# An antibody against a T9SS type A sorting domain

The target was a T9SS type A sorting domain-containing protein from Bacteroidales, possibly one domain of the whole. The site combined a strand surface with an adjoining loop, and the binder was an antibody Fv with chains VH and VL.

Target sequence: MKHILLTSALSLIALLSSASTTGVPESGWESVKSDVQDTRMVVKEPEIEIRTAPLLIVVSTSQQVRIKIFSILGRLVSDATLQPGTSRLSLDSHGVYIVKAGTLTCKVAI

Starting design: VH: EVQLVESGGGLMRPGGSLKLSCAASGFDFDDYGMSWVRQTPEKRLEWVAYINLLGDEKYYADTEKGRFTISRDNAKNTLYLQLSSLKIEDTAMYYCVRVTVQDDTPHYWGQGTSVTVSS VL: DIKMTQSPSSMYASLGERVTFTCKASQDISSYVSWFQQRPGKSPKTLIYRATNLQDGVPSRFSGSGSGQDYSLTISSLEYEDMGVYFCLQYYSLPLTFGGGTKLELK

Co-folded model of the target and the binder:
Amino acid sequence: MKHILLTSALSLIALLSSASTTGVPESGWESVKSDVQDTRMVVKEPEIEIRTAPLLIVVSTSQQVRIKIFSILGRLVSDATLQPGTSRLSLDSHGVYIVKAGTLTCKVAI
Amino acid sequence: EVQLVESGGGLMRPGGSLKLSCAASGFDFDDYGMSWVRQTPEKRLEWVAYINLLGDEKYYADTEKGRFTISRDNAKNTLYLQLSSLKIEDTAMYYCVRVTVQDDTPHYWGQGTSVTVSS
Amino acid sequence: DIKMTQSPSSMYASLGERVTFTCKASQDISSYVSWFQQRPGKSPKTLIYRATNLQDGVPSRFSGSGSGQDYSLTISSLEYEDMGVYFCLQYYSLPLTFGGGTKLELK
Repeated sequence: MKHILLTSALSLIALLSSASTTGVPESGWESVKSDVQDTRMVVKEPEIEIRTAPLLIVVSTSQQVRIKIFSILGRLVSDATLQPGTSRLSLDSHGVYIVKAGTLTCKVAI
Repeated sequence: EVQLVESGGGLMRPGGSLKLSCAASGFDFDDYGMSWVRQTPEKRLEWVAYINLLGDEKYYADTEKGRFTISRDNAKNTLYLQLSSLKIEDTAMYYCVRVTVQDDTPHYWGQGTSVTVSS
Repeated sequence: DIKMTQSPSSMYASLGERVTFTCKASQDISSYVSWFQQRPGKSPKTLIYRATNLQDGVPSRFSGSGSGQDYSLTISSLEYEDMGVYFCLQYYSLPLTFGGGTKLELK
């Protein structure tokens, strides 16, 4: 009983510590139920679509996929695992970004 | 374990050419921007060049512009610096540098390869 | 180009002392400063990035501070292995520019 409680408390503390970090967004990706309007298709593949709008990247995927977003100079902006469905990421700056989605690599202009 | 191993340095006369190599291992090389930084005999550190993870964006210090070419082969996990029209002032230890993904600042440094230019 | 000024070029300190290195930028660089240690005969090693963030594997006795144009690196209690040369770097804009370094020697 004590061992279970101590283990549970440590796990809860670790989770709370991660969740309570101020100024660190979790992934910045938001799941959406419906199509995102006024976007430009950048990648259309059988299992993944990548679209853009000003300051926005939208990914629709049929399978779980790890997405990395880099600035053109290589600074990591986001590293997240997306679930099947459509997800969107808002960005703070216009520019060209590098998107790595599984084995796919492309550049997007936002 | 991250390793960056430079090679190709040596003794050269002014006006010569030399190609430096950096073999990378222990990390996903094509996820990182890379840089060359040199240290002069006076121990000053000087940024030389930067190349992004795809190899399609390249930047050079003003004094090296037009004489040096940075490149990479992501299939071979290798970074290159082509030095041309060498000057005595190019004498330095040349370091291969991995740039952080968080901030685009030098993070991991190789052991260096020595380039000496003298007449 | 942004000039990074480190002064003095040499410092002497005793084991256990608090040591502070300073670096001044020629313009506001918004905390885009890294600090490096070069031990004798070794390559530089990154200590601090973005002015205050301790790089993984760096002892907690190292800390960074500053804003605008003025930045500092502090060793809270000097240890023997801390001898070497300390450099700052701005990465606010290209070209990247290093300070001239400050050599730390035992008193």

Numbering runs sequentially along each chain and follows no antibody scheme. All structures and outcomes here came from computation, and none from an assay.

The target's strands offered hydrophobic Phe70 and Ile98 among the positive charges of Lys68, Lys100 and Lys107, while its loop ran from Ile72 to Leu76. In the starting model, CDR-H1 met the target's Lys68, Phe70 and Lys100, CDR-H2 spanned strands and loop, and CDR-H3 lay against Arg75 and Leu76. Each round was built on and compared with the running best, initially the starting design.

## VH Leu53 and the hydrophobic patch

Round 1 tried VH Tyr50Ala + Leu53Phe. Tyr50 had hydrogen-bonded to the backbone of target Leu73, and Leu53 had rested on target Phe70 and Ile98. Computed binding went down sharply, and the antibody could not be placed reliably, leaving no new contacts to read. Alanine lacks the hydrogen-bonding hydroxyl and phenylalanine may have fitted the patch poorly, so either swap could have been responsible.

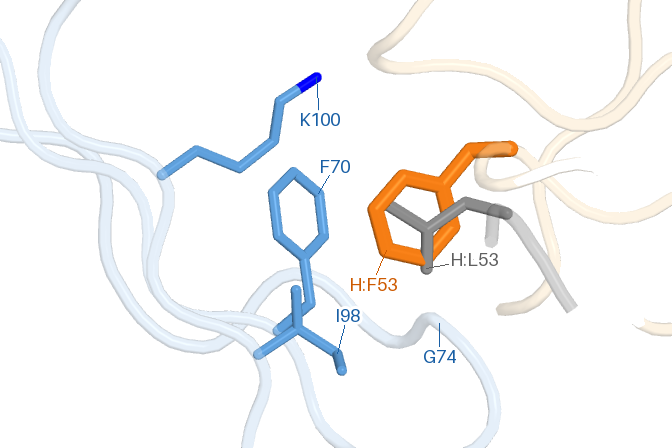
VH Leu53Phe is shown near target Phe70 and Ile98, with the old side chain gray, the new one orange and target residues blue. These views use one predicted model apiece and draw its polar contacts as dashes; only those that persist from model to model count as bonds in the text.

Round 2 combined VH Leu53Ala + Glu57Gln + Tyr59Phe. Leu53 had covered the hydrophobic patch, while Glu57 had touched target Ile72 and Tyr59 target Leu73. Computed binding fell a long way, with no dependable pose. Alanine may have been too short to cover the patch, though its effect was not separated from the others.

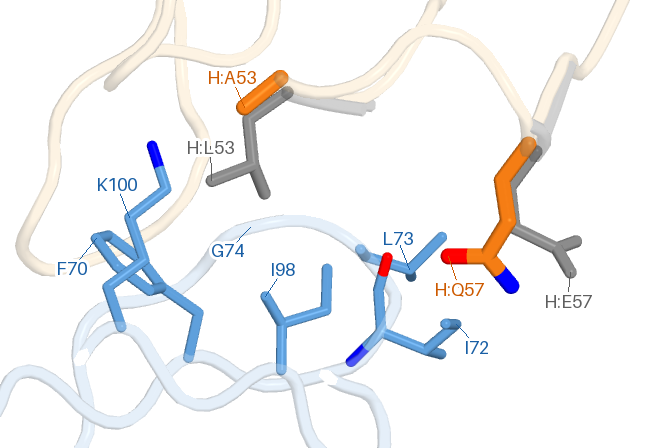
VH Leu53Ala + Glu57Gln are overlaid on the starting pose beside target Phe70, Ile72 and Ile98.

In round 3, VH Leu53His alone replaced the leucine lying on target Phe70 and Ile98. The result was a large drop in computed binding. The pose was uncertain, but the loss belonged to this one swap. A flat, polar ring was probably a poor substitute for leucine against two nonpolar side chains.

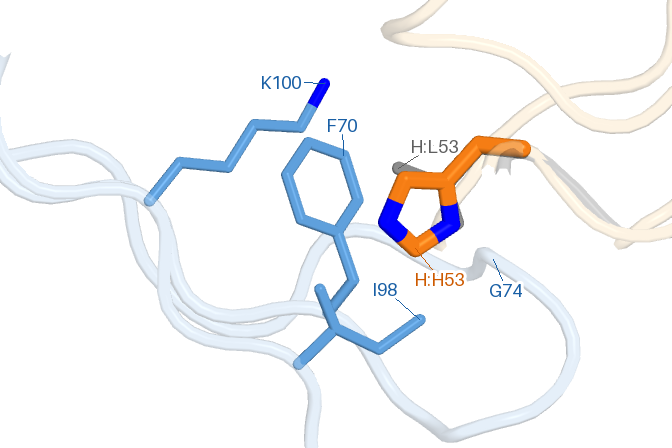
VH Leu53His is overlaid on the starting pose near target Phe70 and Ile98.

Round 4 paired VH Leu53Met + Asp104Glu, changing the same leucine and a CDR-H3 aspartate that had leaned on target Arg75. Computed binding went down, and no clear pose emerged. Both swaps preserved general chemistry, which suggested that shape or length mattered at one or both positions.

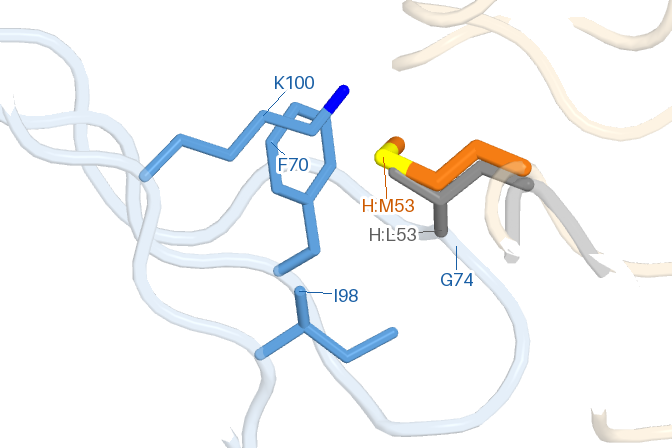
VH Leu53Met is drawn on the starting pose with target Phe70 and Ile98.

## CDR-H2 and the neighbouring lysines

Round 5 made VH Asp31Glu + Leu54Gly + Asp103Gly. Asp31 had formed salt bridges with target Lys68 and Lys100 and touched Phe70. Leu54 had lain against target Ile98 and Lys107, while Asp103 had only grazed target Arg75. Computed binding declined, and the new contacts were unresolved. A longer acid might have misaligned the salt bridges, while glycine could have removed packing and loosened the loops.

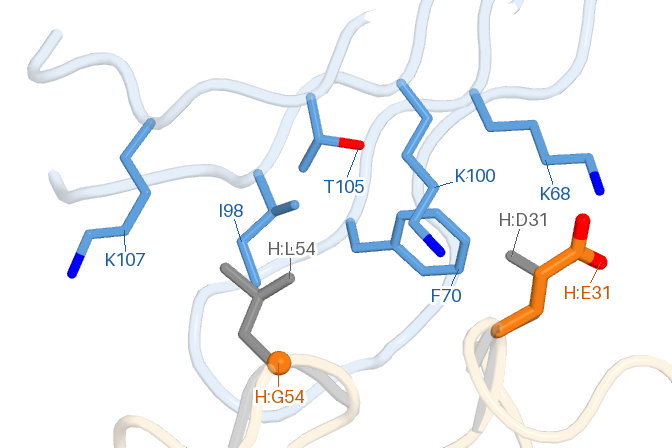
VH Asp31Glu + Leu54Gly are set on the starting pose among target Lys68, Ile98, Lys100 and Lys107.

Round 6 introduced VH Tyr50Leu + Leu53Tyr + Gln102Met. The old residues had, respectively, bonded to the backbone of target Leu73, covered the hydrophobic patch and brushed target Arg75. Computed binding went far down, leaving no trustworthy pose. Losing the hydrogen bond and crowding the patch with tyrosine were both plausible causes.

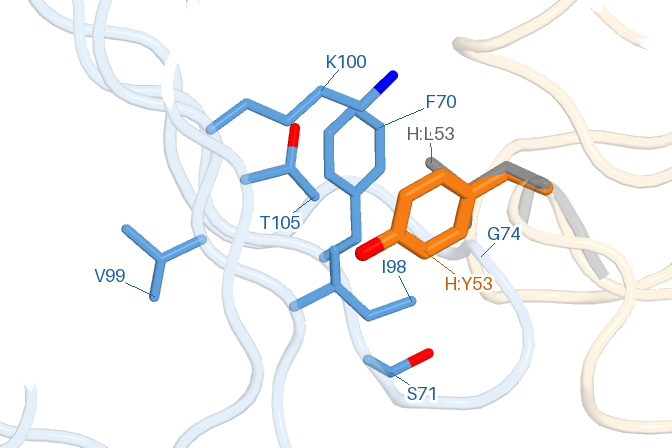
VH Leu53Tyr is overlaid on the starting pose by target Phe70, Ile98 and Lys100.

Round 7 tested VH Tyr50His + Leu53Val + Leu54Tyr, replacing the partner of the target Leu73 backbone and both leucines on target Ile98. Computed binding dropped steeply. Without a reliable structure, one could only suspect that the shorter histidine missed the backbone, or that valine and tyrosine failed to reproduce the leucines' joint surface.

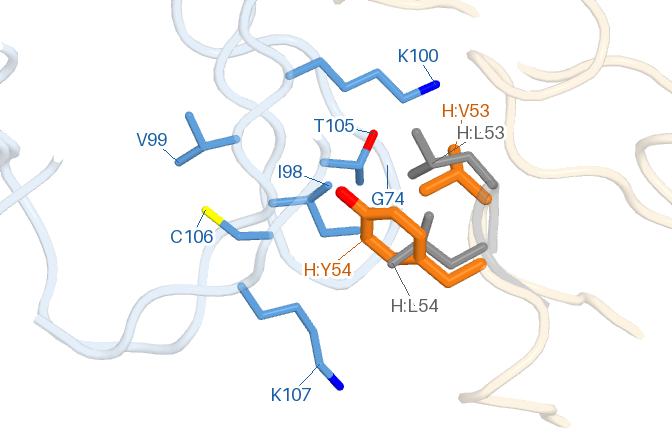
VH Leu53Val + Leu54Tyr are drawn on the starting pose near target Ile98, Lys100 and Lys107.

Round 8 made the single swap VH Lys58Thr, at a residue with no persistent target contact. Computed binding stayed about level, and the swap was not kept. The pose shifted, but threonine found no regular partner either, which probably explained the tolerance.

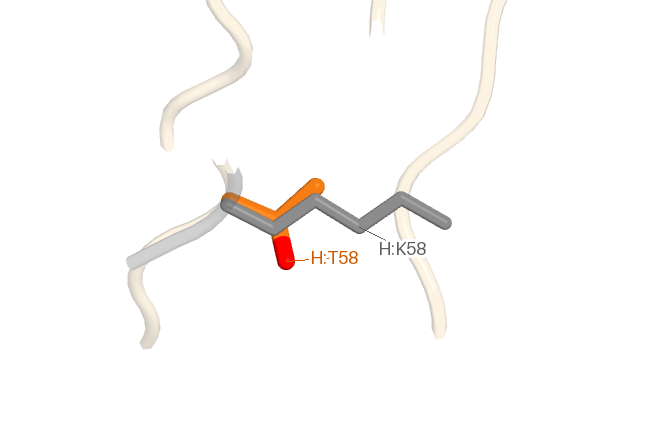
VH Lys58Thr is shown with no target residue near enough to draw.

Round 9 tried VH Leu54His + Asp56Glu. Leu54 had touched target Ile98 and Lys107, and Asp56 had formed a salt bridge with that lysine. A large fall in computed binding followed, and the pose was ill defined. Histidine may have spoiled the nonpolar contact, or glutamate's extra carbon may have displaced the charge.

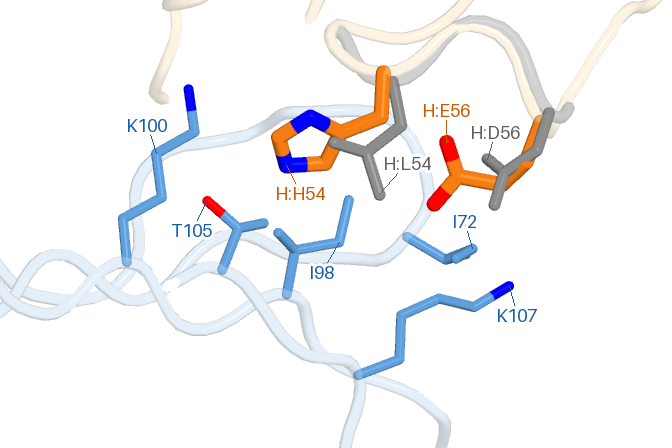
VH Leu54His + Asp56Glu are set on the starting pose beside target Ile98 and Lys107.

In round 10, VH Tyr59Ile replaced a ring that had rested against target Leu73. Computed binding was essentially unchanged, so the running best kept tyrosine. Isoleucine touched the same leucine, suggesting that nonpolar surface sufficed for this contact, without a ring or a hydroxyl.

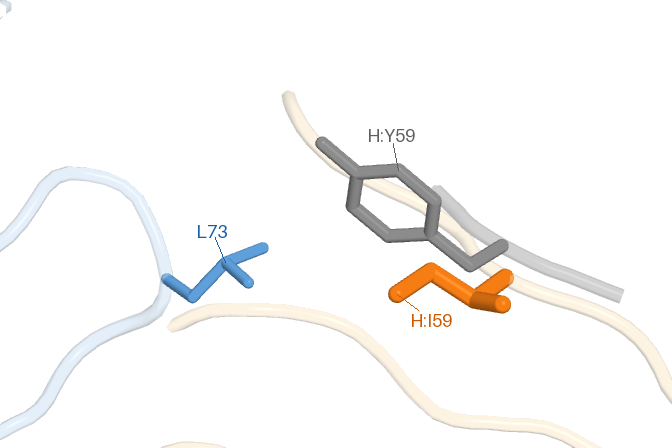
VH Tyr59Ile is shown next to target Leu73.

Round 11 combined VH Asn52Asp + Leu53Ser. Asn52 had hydrogen-bonded to the backbone of target Ile72 and touched Leu73, while Leu53 had sat on the patch. Computed binding went down, with the antibody's placement in doubt. Charged aspartate cannot donate a side-chain hydrogen bond as asparagine can, and serine offers little nonpolar surface, so either might have contributed.

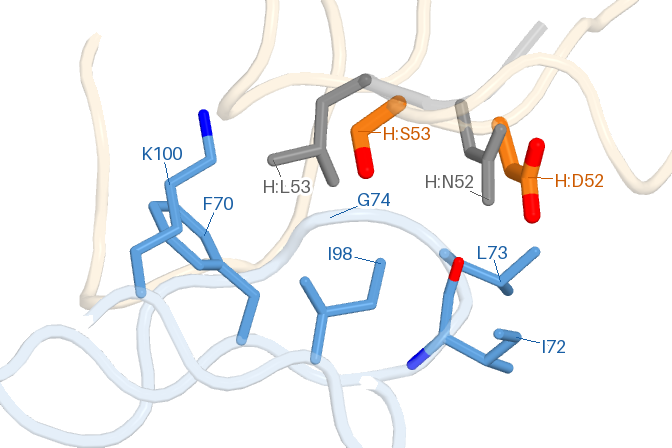
VH Asn52Asp + Leu53Ser are overlaid on the starting pose with target Phe70, Ile72, Leu73 and Ile98.

Round 12 made VH Tyr50Lys + Leu53Val + Asp56Gly, at residues that had engaged the target's Leu73 backbone, hydrophobic patch and Lys107, respectively. Computed binding sank heavily, and no convincing pose remained. Adding a positive charge while deleting an acid probably suited this lysine-rich site poorly, and the shorter valine may have added to the loss.

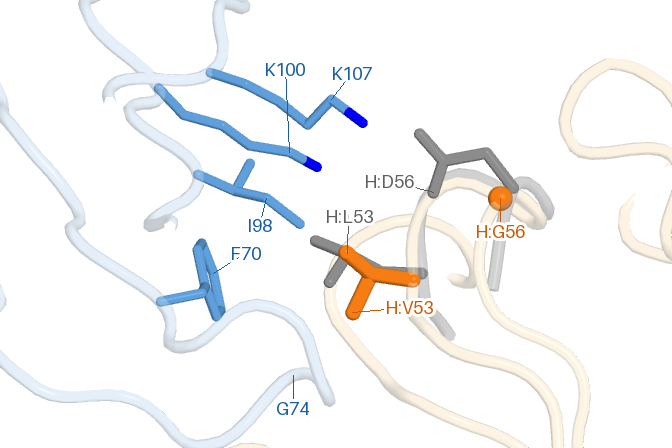
VH Leu53Val + Asp56Gly are drawn on the starting pose near target Phe70, Ile98 and Lys107.

Round 13 tested VH Leu54Glu alone, where leucine had contacted target Ile98 and Lys107. Computed binding went down greatly, without an interpretable pose. An acid near a lysine can look attractive, but this position also faced isoleucine. The likely lesson was that leucine's nonpolar packing here was worth more than a possible salt bridge.

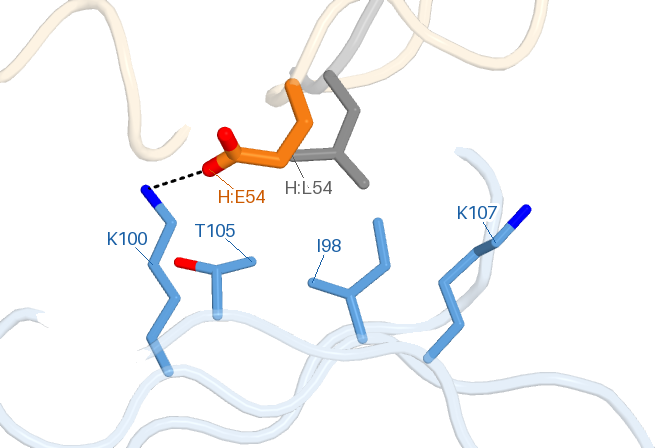
VH Leu54Glu is set on the starting pose by target Ile98 and Lys107.

## CDR-H3 and the target loop

Round 14, still built on the starting design, paired VH Val101Phe + Gln102Arg. Val101 had nestled against target Leu76 and shared a backbone-to-backbone hydrogen bond with it, while Gln102 had scarcely reached target Arg75. Computed binding went up substantially, and this variant became the running best.

In a shifted pose, VH Phe101 hydrogen-bonded through its backbone to target Arg75, while VH Arg102 lay along target Arg75 and Leu76. Arginine can pack through its long chain and flat end group, even beside a like charge. The larger side chains may have fitted the loop better, but neither could be credited alone.

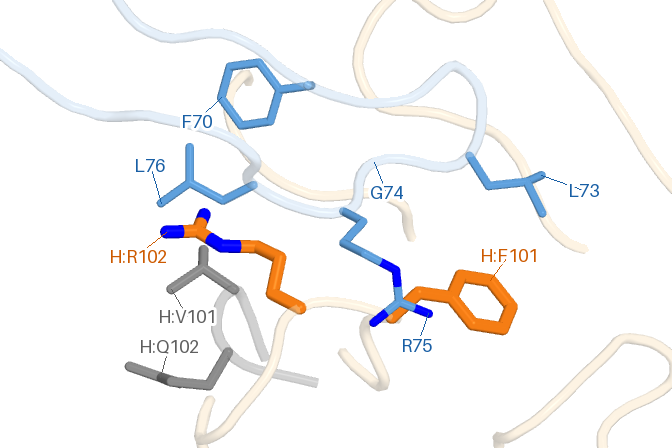
VH Val101Phe + Gln102Arg are shown near target Leu73, Arg75 and Leu76, with the old binder laid onto the new pose.

Round 15 tried VH Thr100Met, where threonine had made no lasting target contact. Computed binding fell sharply, and the swap was discarded. The pose was unreliable, so contacts did not explain the loss. Perhaps the long, unbranched methionine lacked room or disturbed the shape of CDR-H3.

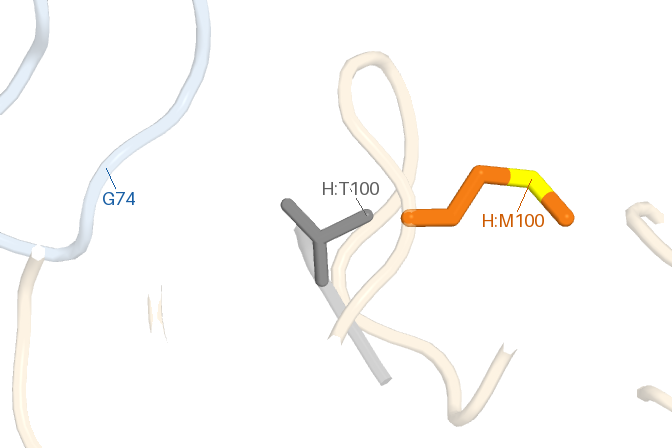
VH Thr100Met is overlaid on the earlier design's pose near target Gly74.

## VL and CDR-H3 around target Leu73 and Arg75

Round 16 made VL Tyr32His in CDR-L1, whose tyrosine had hydrogen-bonded to target Arg75 in the running best. Computed binding rose, and the swap was carried forward. The pose moved, and histidine made only glancing contact with that arginine. Losing a hydrogen bond did not explain the gain, which may have come from the repositioning.

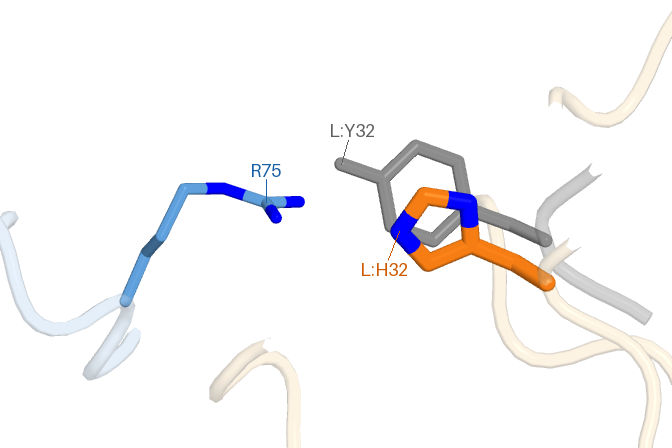
VL Tyr32His is shown beside target Arg75.

Round 17 combined VH Thr100Val + VL His32Tyr + VL Leu94Ile, thereby restoring the CDR-L1 tyrosine. His32 had skimmed target Arg75, and neither of the other residues had touched the target consistently. Computed binding went up, making this the running best.

The pose shifted again. VH Val100 now met target Gly74 and VL Ile94 met target Leu73, while VL Tyr32 had no stable partner. VH Asn52 regained contact with target Leu73 as VH Phe101 lost a contact with that leucine, and VH Asp103 settled against target Arg75 and hydrogen-bonded to the Leu76 backbone. Valine keeps threonine's compact, branched shape without its hydroxyl, which might explain why it was accommodated when methionine was not. The individual contributions remained unknown.

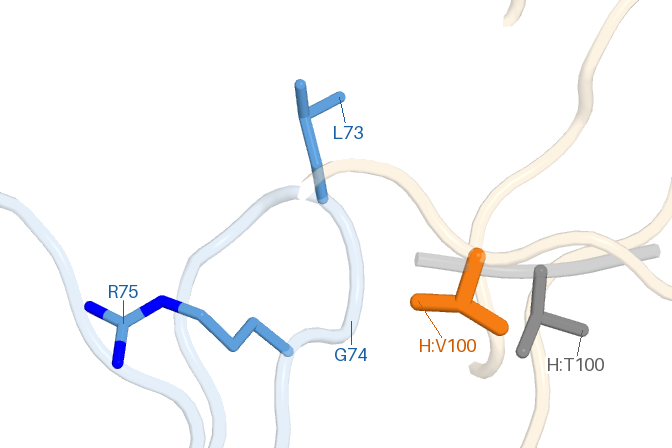
VH Thr100Val is shown beside target Leu73, Gly74 and Arg75.

## The whole interface

The best design overall came from round 17, with computed binding far above the start. It carried VH Thr100Val + Val101Phe + Gln102Arg and VL Leu94Ile.

Final design: VH: EVQLVESGGGLMRPGGSLKLSCAASGFDFDDYGMSWVRQTPEKRLEWVAYINLLGDEKYYADTEKGRFTISRDNAKNTLYLQLSSLKIEDTAMYYCVRVVFRDDTPHYWGQGTSVTVSS VL: DIKMTQSPSSMYASLGERVTFTCKASQDISSYVSWFQQRPGKSPKTLIYRATNLQDGVPSRFSGSGSGQDYSLTISSLEYEDMGVYFCLQYYSIPLTFGGGTKLELK

Its confidently predicted interface retained most starting contacts of CDR-H1 and CDR-H2, and VH Asp30 added a salt bridge to its backbone hydrogen bond with target Lys100. VH Phe101 and Arg102 were no longer among the main contacts, so any continuing benefit may have lain in shaping CDR-H3.

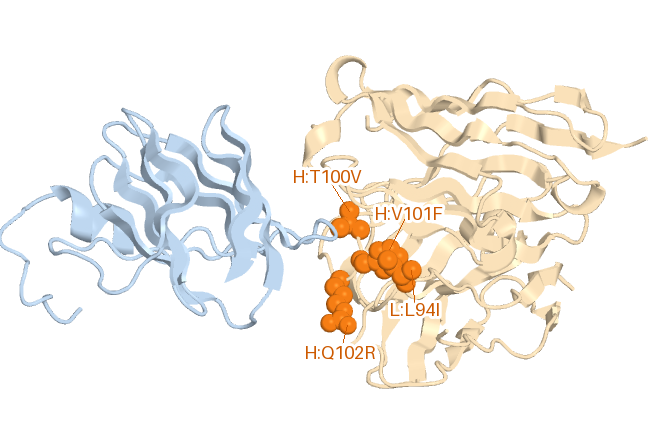
The final complex is shown with the target pale blue, the binder pale orange and side chains that differ from the start as orange spheres.

On the strands, the predictions favored acids facing the target's lysines, as VH Asp30, Asp31 and Asp56 did, with VH Leu53 and Leu54 covering the hydrophobic patch. Every variant that replaced either leucine lowered computed binding, although only Leu53His and Leu54Glu were tested alone. Support for keeping VH Tyr50 and Asn52 as partners for the target's backbone, and for keeping Asp31 and Asp56, came from modelled contacts and combined swaps.

Along the target loop, the predictions favored nonpolar surface against Leu73, from tyrosine or isoleucine at VH 59 and isoleucine at VL 94. In CDR-H3 they favored compact Val100 against target Gly74, the Phe101 and Arg102 pair, and Asp103 beside target Arg75 and Leu76. The changes they most clearly argued against were a long side chain such as methionine at VH 100 and polar or charged replacements for the two CDR-H2 leucines.